Changes to a nanobody against a DUF4116 domain-containing protein

The starting design is a 120-residue nanobody modeled against a mostly helical surface of a DUF4116 domain-containing protein from Chlamydiia. All structures and binding effects here are computed, and none has been tested by experiment.

Target sequence: MVLAAVQQNGLALQYAGEDFKNDKEVVLAAVQQQGCSLQYASQALRNDRKVVMAAAKQNGMALRYASEQLQKDKEFLKLCNK

Starting nanobody: QVQLQESGGGLVQPGGSLRLSCAASGSISSMNSMGWYRQAPGKQREQVATILLYDFTVYADSVKGRFTISRDNAKNTVYLQMNSLKPEDTAVYYCNAFKRISGGGHYESWGQGTQVTVSS

This is the structural model for those sequences.
């Protein structure tokens, strides 16, 4: 149910329980549909390179929600911006 | 929260250049991002350019190679250099500041906007 909801509208992640905001499969589906859904992911998943890359490829604006550690990683950010 | 004031808009011919400035009422060095958005009549506001905390920049595809965002933390000012302007760039341009806060929240500040008109 949660997975189907975020596949249709990634921003539905904001209403999901905390377990789903920390569920990599659910969060990946959300950010692939709407990259700015990254803002609703758990802190751990905002530091996850695969999740953040998927979000950024959908919408580069999503990088504002990435962890500070990933925002310091210039090589990672270059890969996201290609 | 900081207050933002844009300047530098105006009327320009196609192919021309403008430089927008966004003066902040306080320090911008700790903002998680600063950016420029635009809104043409009858359209949704769209992202134009974003600069992150450590100066990584992101641009909308429609402006890549023509627009450059930069900031001067000492002057608390963000700039948008717009080159090779096209009629499609005509819009009100808004400055945005984004700050994450403790506890997972955030806040944004928006300027009042400055008009850019590209016309023969």
């Amino acid at each position: 149910m949660v997975l189907a909801a975020v596949q249709q509208n990634g921003l539905a992640l904001q209403y999901a329980g905390e377990d789903f905001k920390n569920d990599k499969e659910v969060v990946l589906a959300a950010v692939q549909q709407q990259g700015c859904s990254l803002q609703y992911a758990s802190q751990a998943l905002r530091n996850d390179r695969k999740v953040v890359m998927a979000a950024a490829k959908q919408n580069g604006m999503a990088l504002r929600y990435a962890s500070e550690q990933l925002q310091k990683d210039k090589e990672f950010l270059k890969l996201c911006n290609k | 929260q900081v207050q933002l004031q844009e300047s530098g808009g105006g009327l320009v011919q196609p192919g021309g250049s403008l430089r927008l400035s966004c003066a902040a009422s306080g320090s911008i060095s700790s903002m998680n991002s600063m950016g420029w958005y635009r809104q043409a009549p009858g359209k949704q506001r769209e992202q134009v350019a974003t600069i992150l905390l450590y100066d990584f920049t992101v641009y909308a595809d429609s402006v890549k190679g023509r627009f450059t965002i930069s900031r001067d933390n000492a002057k608390n000012t963000v700039y948008l250099q717009m080159n090779s302007l096209k009629p499609e760039d005509t819009a009100v341009y808004y400055c945005n500041a984004f700050k994450r806060i403790s506890g997972g929240g955030h806040y944004e500040s928006w300027g009042q906007g400055t008009q850019v008109t590209v016309s023969s």

Numbering runs sequentially along each chain, without an antibody scheme. The binder's CDR2 loop lays Leu52, Leu53, Tyr54, Phe56 and Val58 across the target between Gly60 and Asn81. Ser33 of CDR1 and Asn96, Phe98, Arg100 and Glu108 of CDR3 gather around target Arg64, while framework residues Tyr37 and Gln47 rest on target Met61. Each step is compared with the parent sequence, the best design up to that point.

Step 1 is Leu52Gly/Leu53Asn/Phe56Tyr/Val58Met, all in CDR2. Leu52 touches target Leu63 and Arg64, Leu53 meets target Glu68, Phe56 lies against target Leu77, Lys78 and Asn81, and Val58 covers target Gly60. Predicted affinity decreases. Tyr56 and Met58 both reach target Leu63, among other residues, but Gly52 and Asn53 hold no lasting contact. Losing the two leucines probably costs more than the longer methionine recovers.

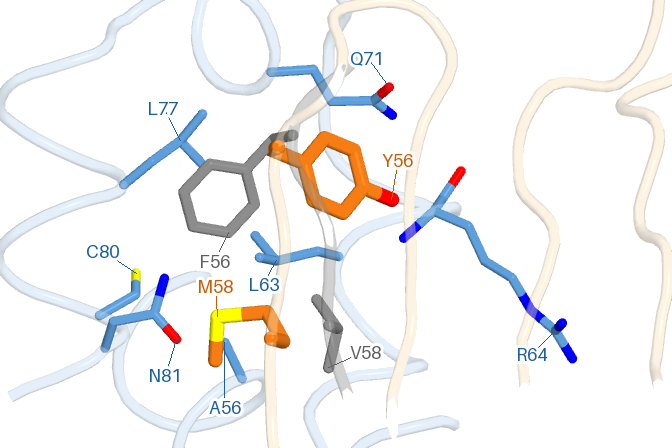
Phe56Tyr and Val58Met, with old side chains in gray, new ones in orange, and target residues including Leu63, Leu77 and Asn81 in blue. Each close-up shows one of several predicted models, with close polar atoms joined by dashes; some don't hold up in repeat predictions, and the text doesn't count them.

Step 2, Leu53Phe/Val58Gly, replaces the side chains resting on target Glu68 and Gly60. The predicted effect is negative. Phe53 finds target Gln71 and Lys72, but Gly58 only grazes target Met61, and Tyr54 loses its hydrogen bond to target Glu68. The new ring apparently cannot make up for that bond and the missing valine.

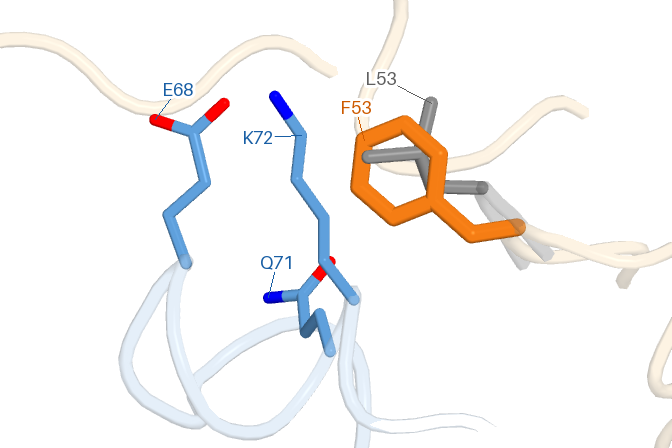
Leu53Phe near target Glu68, Gln71 and Lys72, with the old binder overlaid on the new pose.

Step 3 makes Asn32Tyr/Ser33Glu/Lys99His. In CDR1, Asn32 brushes target Gln71 and Ser33 hydrogen-bonds to target Arg64, while Lys99 in CDR3 has no regular partner. Predicted affinity increases, and this becomes the parent sequence. Glu33 forms a salt bridge with target Arg64, which loses its bridge to binder Glu108. Since Tyr32 and His99 make no stable contact, the new charge pair is the likeliest explanation, though it is not tested alone.

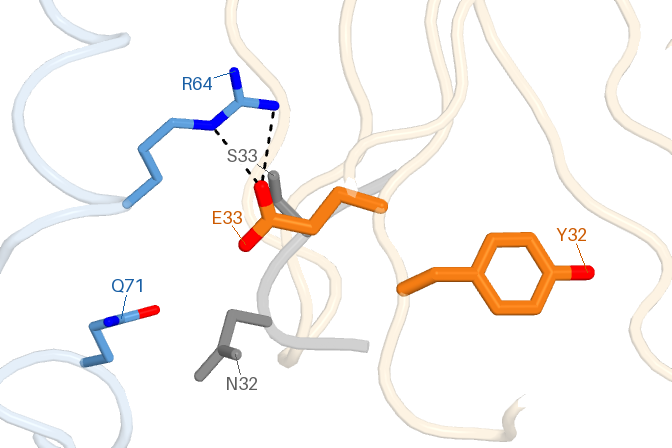
Ser33Glu and Asn32Tyr with target Arg64 and Gln71.

Step 4 is Glu33Val/Thr50Pro/Tyr54His/His106Asn. Glu33 holds the new salt bridge, Thr50 touches target Met61, Tyr54 hydrogen-bonds to target Glu68 and lies along Gln71 and Lys72, and His106 skims target Gln39. The result is a large predicted loss. The variant cannot be placed reliably, so its contacts are unknown. Removing the charge and putting a rigid proline at the base of CDR2 are both plausible causes.

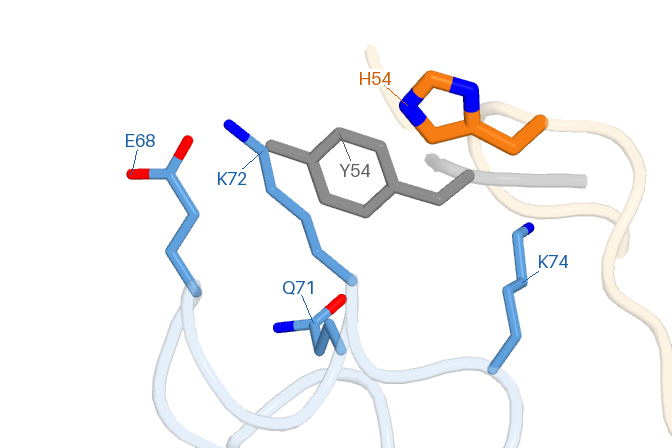
Tyr54His overlaid on the earlier pose, with target Glu68, Gln71, Lys72 and Lys74.

Step 5, Leu52Phe/Ser102Asp, changes the leucine on target Leu63 and Arg64 and a CDR3 serine with no settled contact. The predicted effect is positive, and both changes are carried forward. Phe52 keeps the same partners, while Asp102 remains unengaged. The pose shifts, bringing Tyr32 onto target Glu68 and Lys72 as Tyr54 leaves that glutamate. The larger ring may fill the space beside target Leu63 better, although a contribution from Asp102 cannot be excluded.

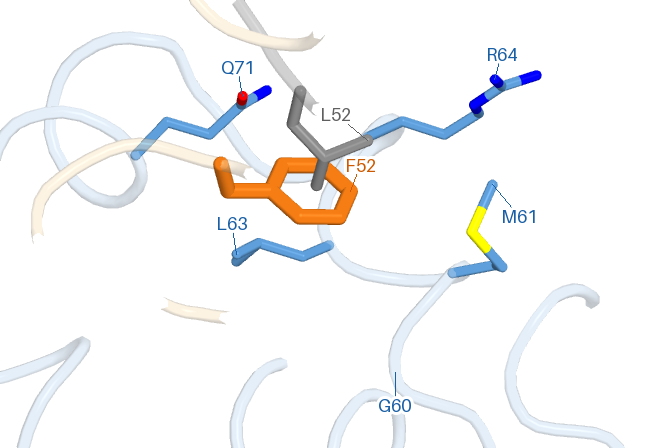
Leu52Phe among target Gly60, Met61, Leu63, Arg64 and Gln71.

Step 6 replaces four aromatic residues through Tyr32Lys/Tyr54Phe/Phe56Tyr/Phe98Met. Tyr32 hydrogen-bonds to target Glu68 and Tyr54 to the backbone of target Lys72. Phe56 now sits among target Gly60, Leu63, Cys80 and Asn81, and Phe98 leans on target Arg64. Predicted affinity decreases. Lys32 makes only glancing contact, and Phe54 stays against the target but lacks the hydroxyl for its bond. These losses may outweigh a new salt bridge from Arg100 to target Glu68, which also puts that arginine near the positive target Lys72.

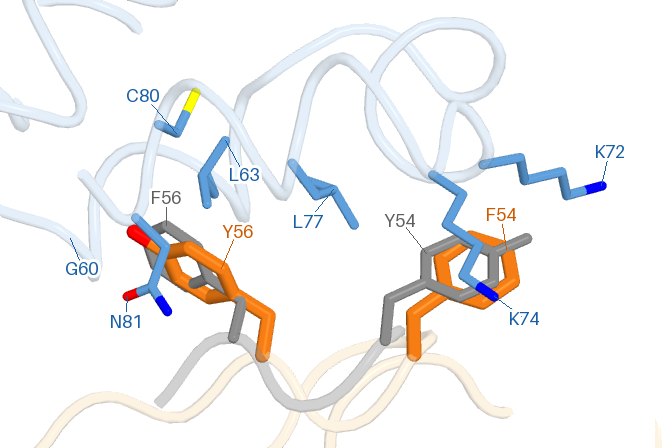
Phe56Tyr and Tyr54Phe with target residues including Leu63, Lys72, Lys74 and Leu77.

Step 7 is Met31Gly/Phe98Gln/Ile101Arg/Gly103Thr. Of these, only Phe98 has a consistent partner, target Arg64. There is a predicted gain, and all four changes enter the parent sequence. Gln98 keeps little contact, but Arg101 forms a salt bridge with target Glu68, which Tyr32 releases. Asp102 settles onto target Ser67 and Glu68, and Arg100 onto target Tyr65, while Gly31 and Thr103 stay unengaged. The benefit probably comes from this closer seating of CDR3, but it cannot be assigned to one change.

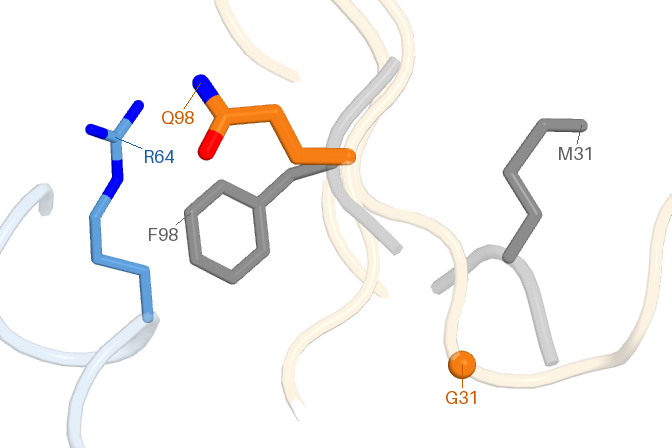
Phe98Gln and Met31Gly with target Arg64.

Step 8 makes Glu33Asp/Gln98Phe/Asp102Ser. Glu33 pairs with target Arg64, Gln98 lightly touches it, and Asp102 lies on target Ser67 and makes backbone-mediated hydrogen bonds with target Glu68. Predicted affinity decreases sharply. The shorter Asp33 keeps the salt bridge without the close packing, Phe98 meets target Arg64 and Tyr65, and Ser102 disengages. Tyr37 and Tyr54 also lose hydrogen bonds to target Arg64 and Lys72, respectively. Keeping the charge pair seems insufficient when the fit around it loosens.

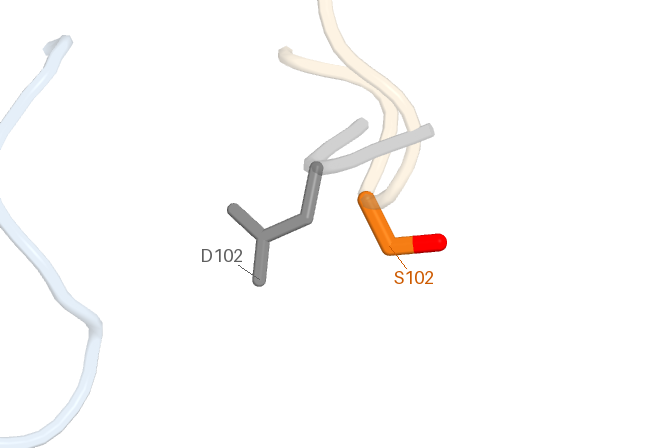
Asp102Ser with the old binder overlaid on the new pose and no target residue close enough to draw.

Step 9, Gln98Phe/Arg101Ile/Asp102Ser, restores three starting residues, replacing the light contact with target Arg64 and both CDR3 partners of target Glu68. The predicted effect is strongly negative. Phe98 rests on the target arginine again, but Ile101 and Ser102 find no partner, and Arg100 leaves target Tyr65. With Glu33 unchanged, this points to the hold of CDR3 around target Glu68 as important.

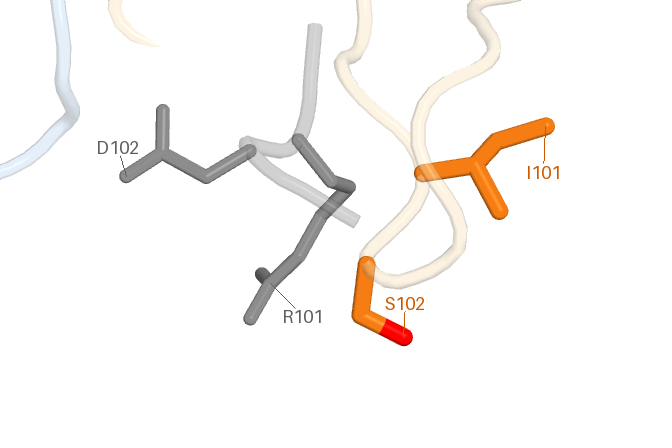
Asp102Ser and Arg101Ile with the old binder overlaid on the new pose and no target residue in drawing range.

Step 10 is Ser30Gly/Gln98Val, at two positions that just reach target Lys72 and Arg64, respectively. A predicted loss follows. Gly30 has no lasting contact, and Val98 touches the arginine as faintly as the glutamine does. These small differences do not explain the result.

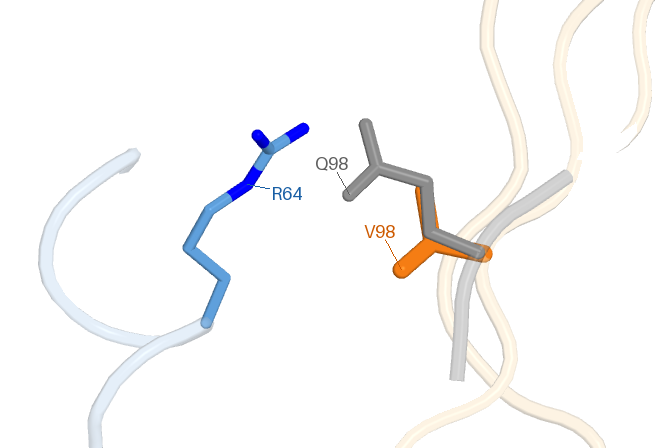
Gln98Val beside target Arg64.

Step 11 makes Phe52Leu/Leu53Met/Phe56Leu/Arg100Phe. Phe52 covers target Leu63 and Arg64, Leu53 touches target Lys72, Phe56 spans target Gly60, Leu63, Leu77, Cys80 and Asn81, and Arg100 rests on target Tyr65. Predicted affinity decreases greatly. In a shifted pose, Leu52 keeps the same partners, but Leu56 reaches only the two target leucines, and Met53 and Phe100 lose contact. Thinner CDR2 packing is a likely contributor, along with the loss of the bond from Tyr54 to the target backbone.

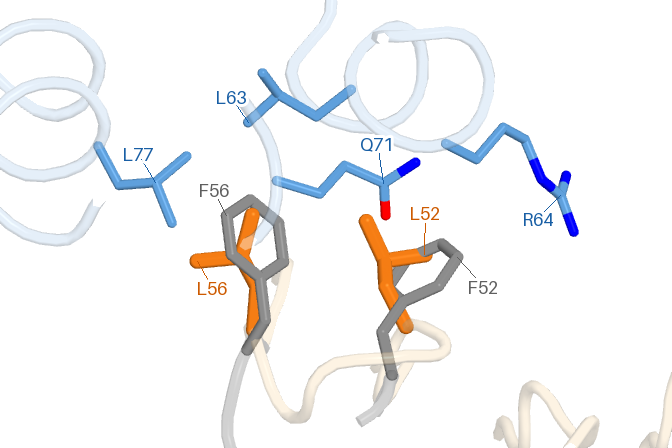
Phe56Leu and Phe52Leu with target Leu63, Arg64, Gln71 and Leu77, the old binder overlaid on the new pose.

Step 12, Tyr54Val/Phe56His, changes that same broadly contacting Phe56 and the tyrosine lying along target Lys72 and Lys74. The predicted effect is negative. Val54 still touches both lysines but makes no hydrogen bond to the target backbone, and His56 keeps only target Leu63 and Leu77. Besides the missing bond, a smaller, more polar ring probably suits this largely nonpolar patch less well.

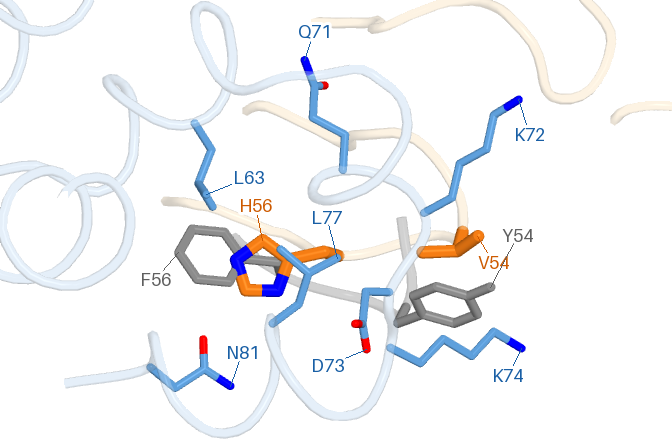
Phe56His and Tyr54Val with target residues including Leu63, Lys72, Lys74 and Leu77.

Step 13 is Leu53Gly/Arg101Ile/Asp102Ser/Gly104Tyr. Leu53 touches target Lys72, Arg101 and Asp102 hold target Glu68, and Gly104 has no regular contact. The predicted loss is large. No trustworthy pose emerges, so new contacts cannot be read, but the result is consistent with step 9, which removes the same partners of the glutamate.

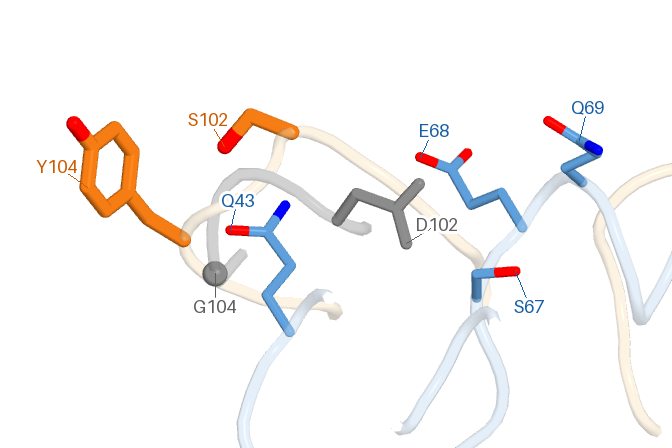
Asp102Ser and Gly104Tyr overlaid on the earlier pose, with target Gln43, Ser67, Glu68 and Gln69.

Step 14 makes Tyr32Phe/Gln98Phe/Asp102Ser. Tyr32 has no stable partner in the parent sequence, Gln98 grazes target Arg64, and Asp102 sits on target Ser67 and Glu68. Predicted affinity decreases. Phe32 stays unengaged and Phe98 meets the arginine, while Ser102 lets go and Arg100 leaves target Tyr65. The loss is smaller than in steps 8 and 9, which share two of these changes, suggesting that keeping both Glu33 and Arg101 helps.

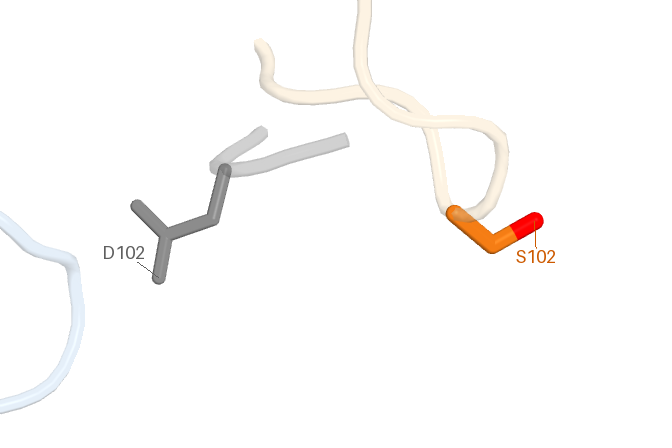
Asp102Ser with the old binder overlaid on the new pose and no target residue near enough to show.

Step 15, Thr50Phe/Phe52Gln, changes the threonine on target Met61 and the ring on target Leu63 and Arg64. The predicted effect is strongly negative. The binder shifts, with Phe50 against target Arg64 and Gln52 making only slight contact. Phe56 and Asp102 also lose some packing. An aromatic ring at binder position 50 apparently cannot replace one at 52, and its bulk may itself displace the loop.

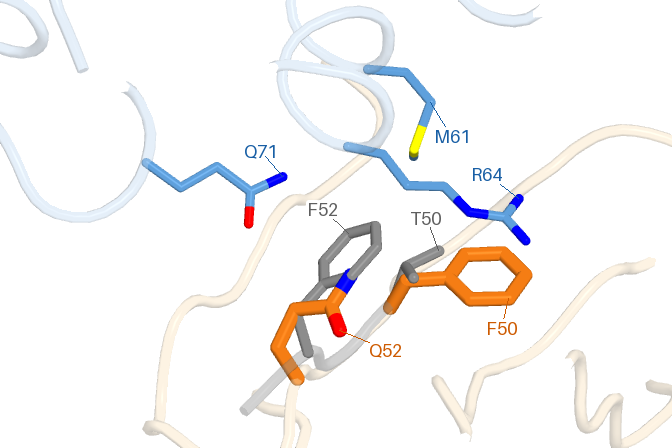
Phe52Gln and Thr50Phe with target Met61, Arg64 and Gln71, the old binder overlaid on the new pose.

Step 16 is Gly31Met/Tyr54Thr/Asp55Ile/Val58Ile. Gly31 has no settled contact, Tyr54 bonds to the backbone of target Lys72, Asp55 brushes target Asn81, and Val58 covers target Gly60 and Met61. Predicted affinity decreases steeply. The pose is too uncertain to interpret. Threonine may be too short to stand in for the tyrosine, but the other changes could matter as much.

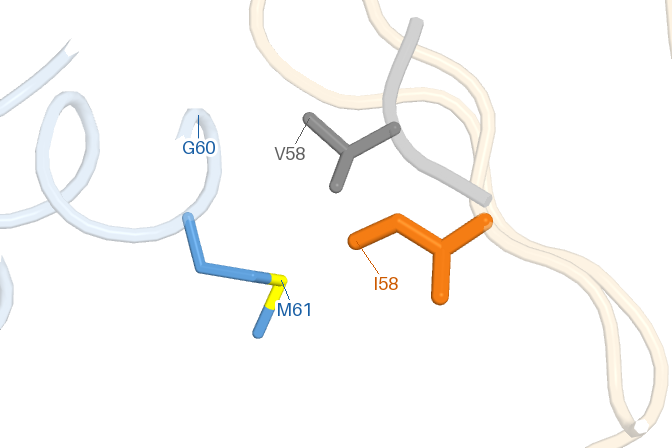
Val58Ile with target Gly60 and Met61.

Step 17 makes Val58Leu/Gln98Met/Arg101Lys/Asp102Gly. Val58 lies on target Gly60 and Met61, Gln98 skims target Arg64, and Arg101 and Asp102 engage target Glu68. A large predicted loss results. Leu58 keeps its partners and Met98 lies against the arginine, but Lys101 and Gly102 both disengage. A positive charge at position 101 therefore seems insufficient to hold the glutamate, at least beside a flexible glycine.

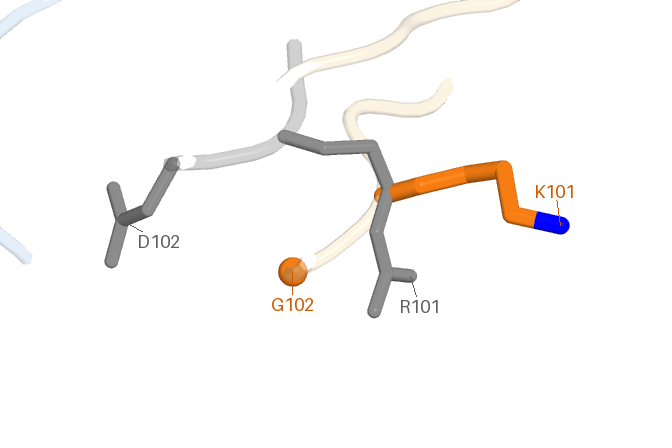
Asp102Gly and Arg101Lys with the old binder overlaid on the new pose and no target residue close enough to draw.

Step 18 is Thr50Asn/Tyr54Trp/Phe56Leu. Thr50 touches target Met61, Tyr54 lies along target Lys72 and Lys74, and Phe56 covers the patch around target Leu63 and Leu77. The predicted effect is strongly negative. Asn50 keeps its partner, and Trp54 retains the bond to the backbone of target Lys72 but no longer packs against that residue. Leu56 loses target Gly60 and Cys80. As in step 11, leucine may underfill the patch, though its effect is not isolated.

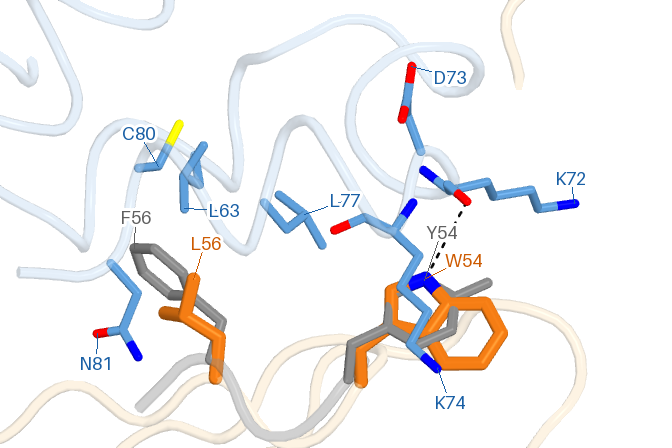
Phe56Leu and Tyr54Trp with target residues including Leu63, Lys72, Lys74, Leu77 and Cys80.

The best design overall is the one from step 7, with a large predicted gain over the start and a confidently modeled interface. It carries Met31Gly/Asn32Tyr/Ser33Glu/Leu52Phe/Phe98Gln/Lys99His/Ile101Arg/Ser102Asp/Gly103Thr, accumulated in steps 3, 5 and 7.

Final nanobody: QVQLQESGGGLVQPGGSLRLSCAASGSISSGYEMGWYRQAPGKQREQVATIFLYDFTVYADSVKGRFTISRDNAKNTVYLQMNSLKPEDTAVYYCNAQHRRDTGGHYESWGQGTQVTVSS

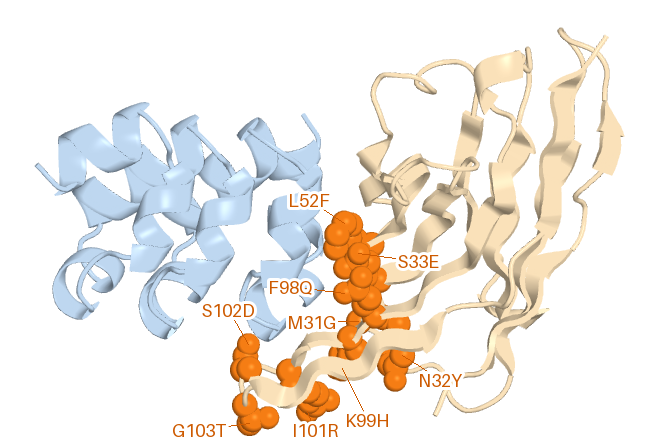
The final complex, with the target in pale blue, the binder in pale orange, and side chains that differ from the start as orange spheres.

Against this target, the predictions favor an aromatic CDR2 surface supported by two salt bridges, although every preference is inferred from changes made in groups. In CDR2 they favor Phe52 over target Leu63 and Arg64, Phe56 across the patch around target Leu63, Leu77 and Cys80, and Tyr54 with its ring along target Lys72 and Lys74 and its hydroxyl bonded to the backbone. The smaller Thr50, Leu53 and Val58 complete that surface. The favored charge pairs are Glu33 with target Arg64, backed by framework Tyr37, and Arg101 with target Glu68. Asp102 is preferred beside that glutamate despite their like charges, probably because of its backbone-mediated hydrogen bonds.

The predictions disfavor combinations that put smaller or more polar residues at binder positions 52 and 56, replace Tyr54, cut CDR2 contacts down to glycine, shorten or neutralize Glu33, or break up Arg101 and Asp102. Added hydrophobic contact at position 98 does not make up for releasing CDR3 from target Glu68 in any modeled variant.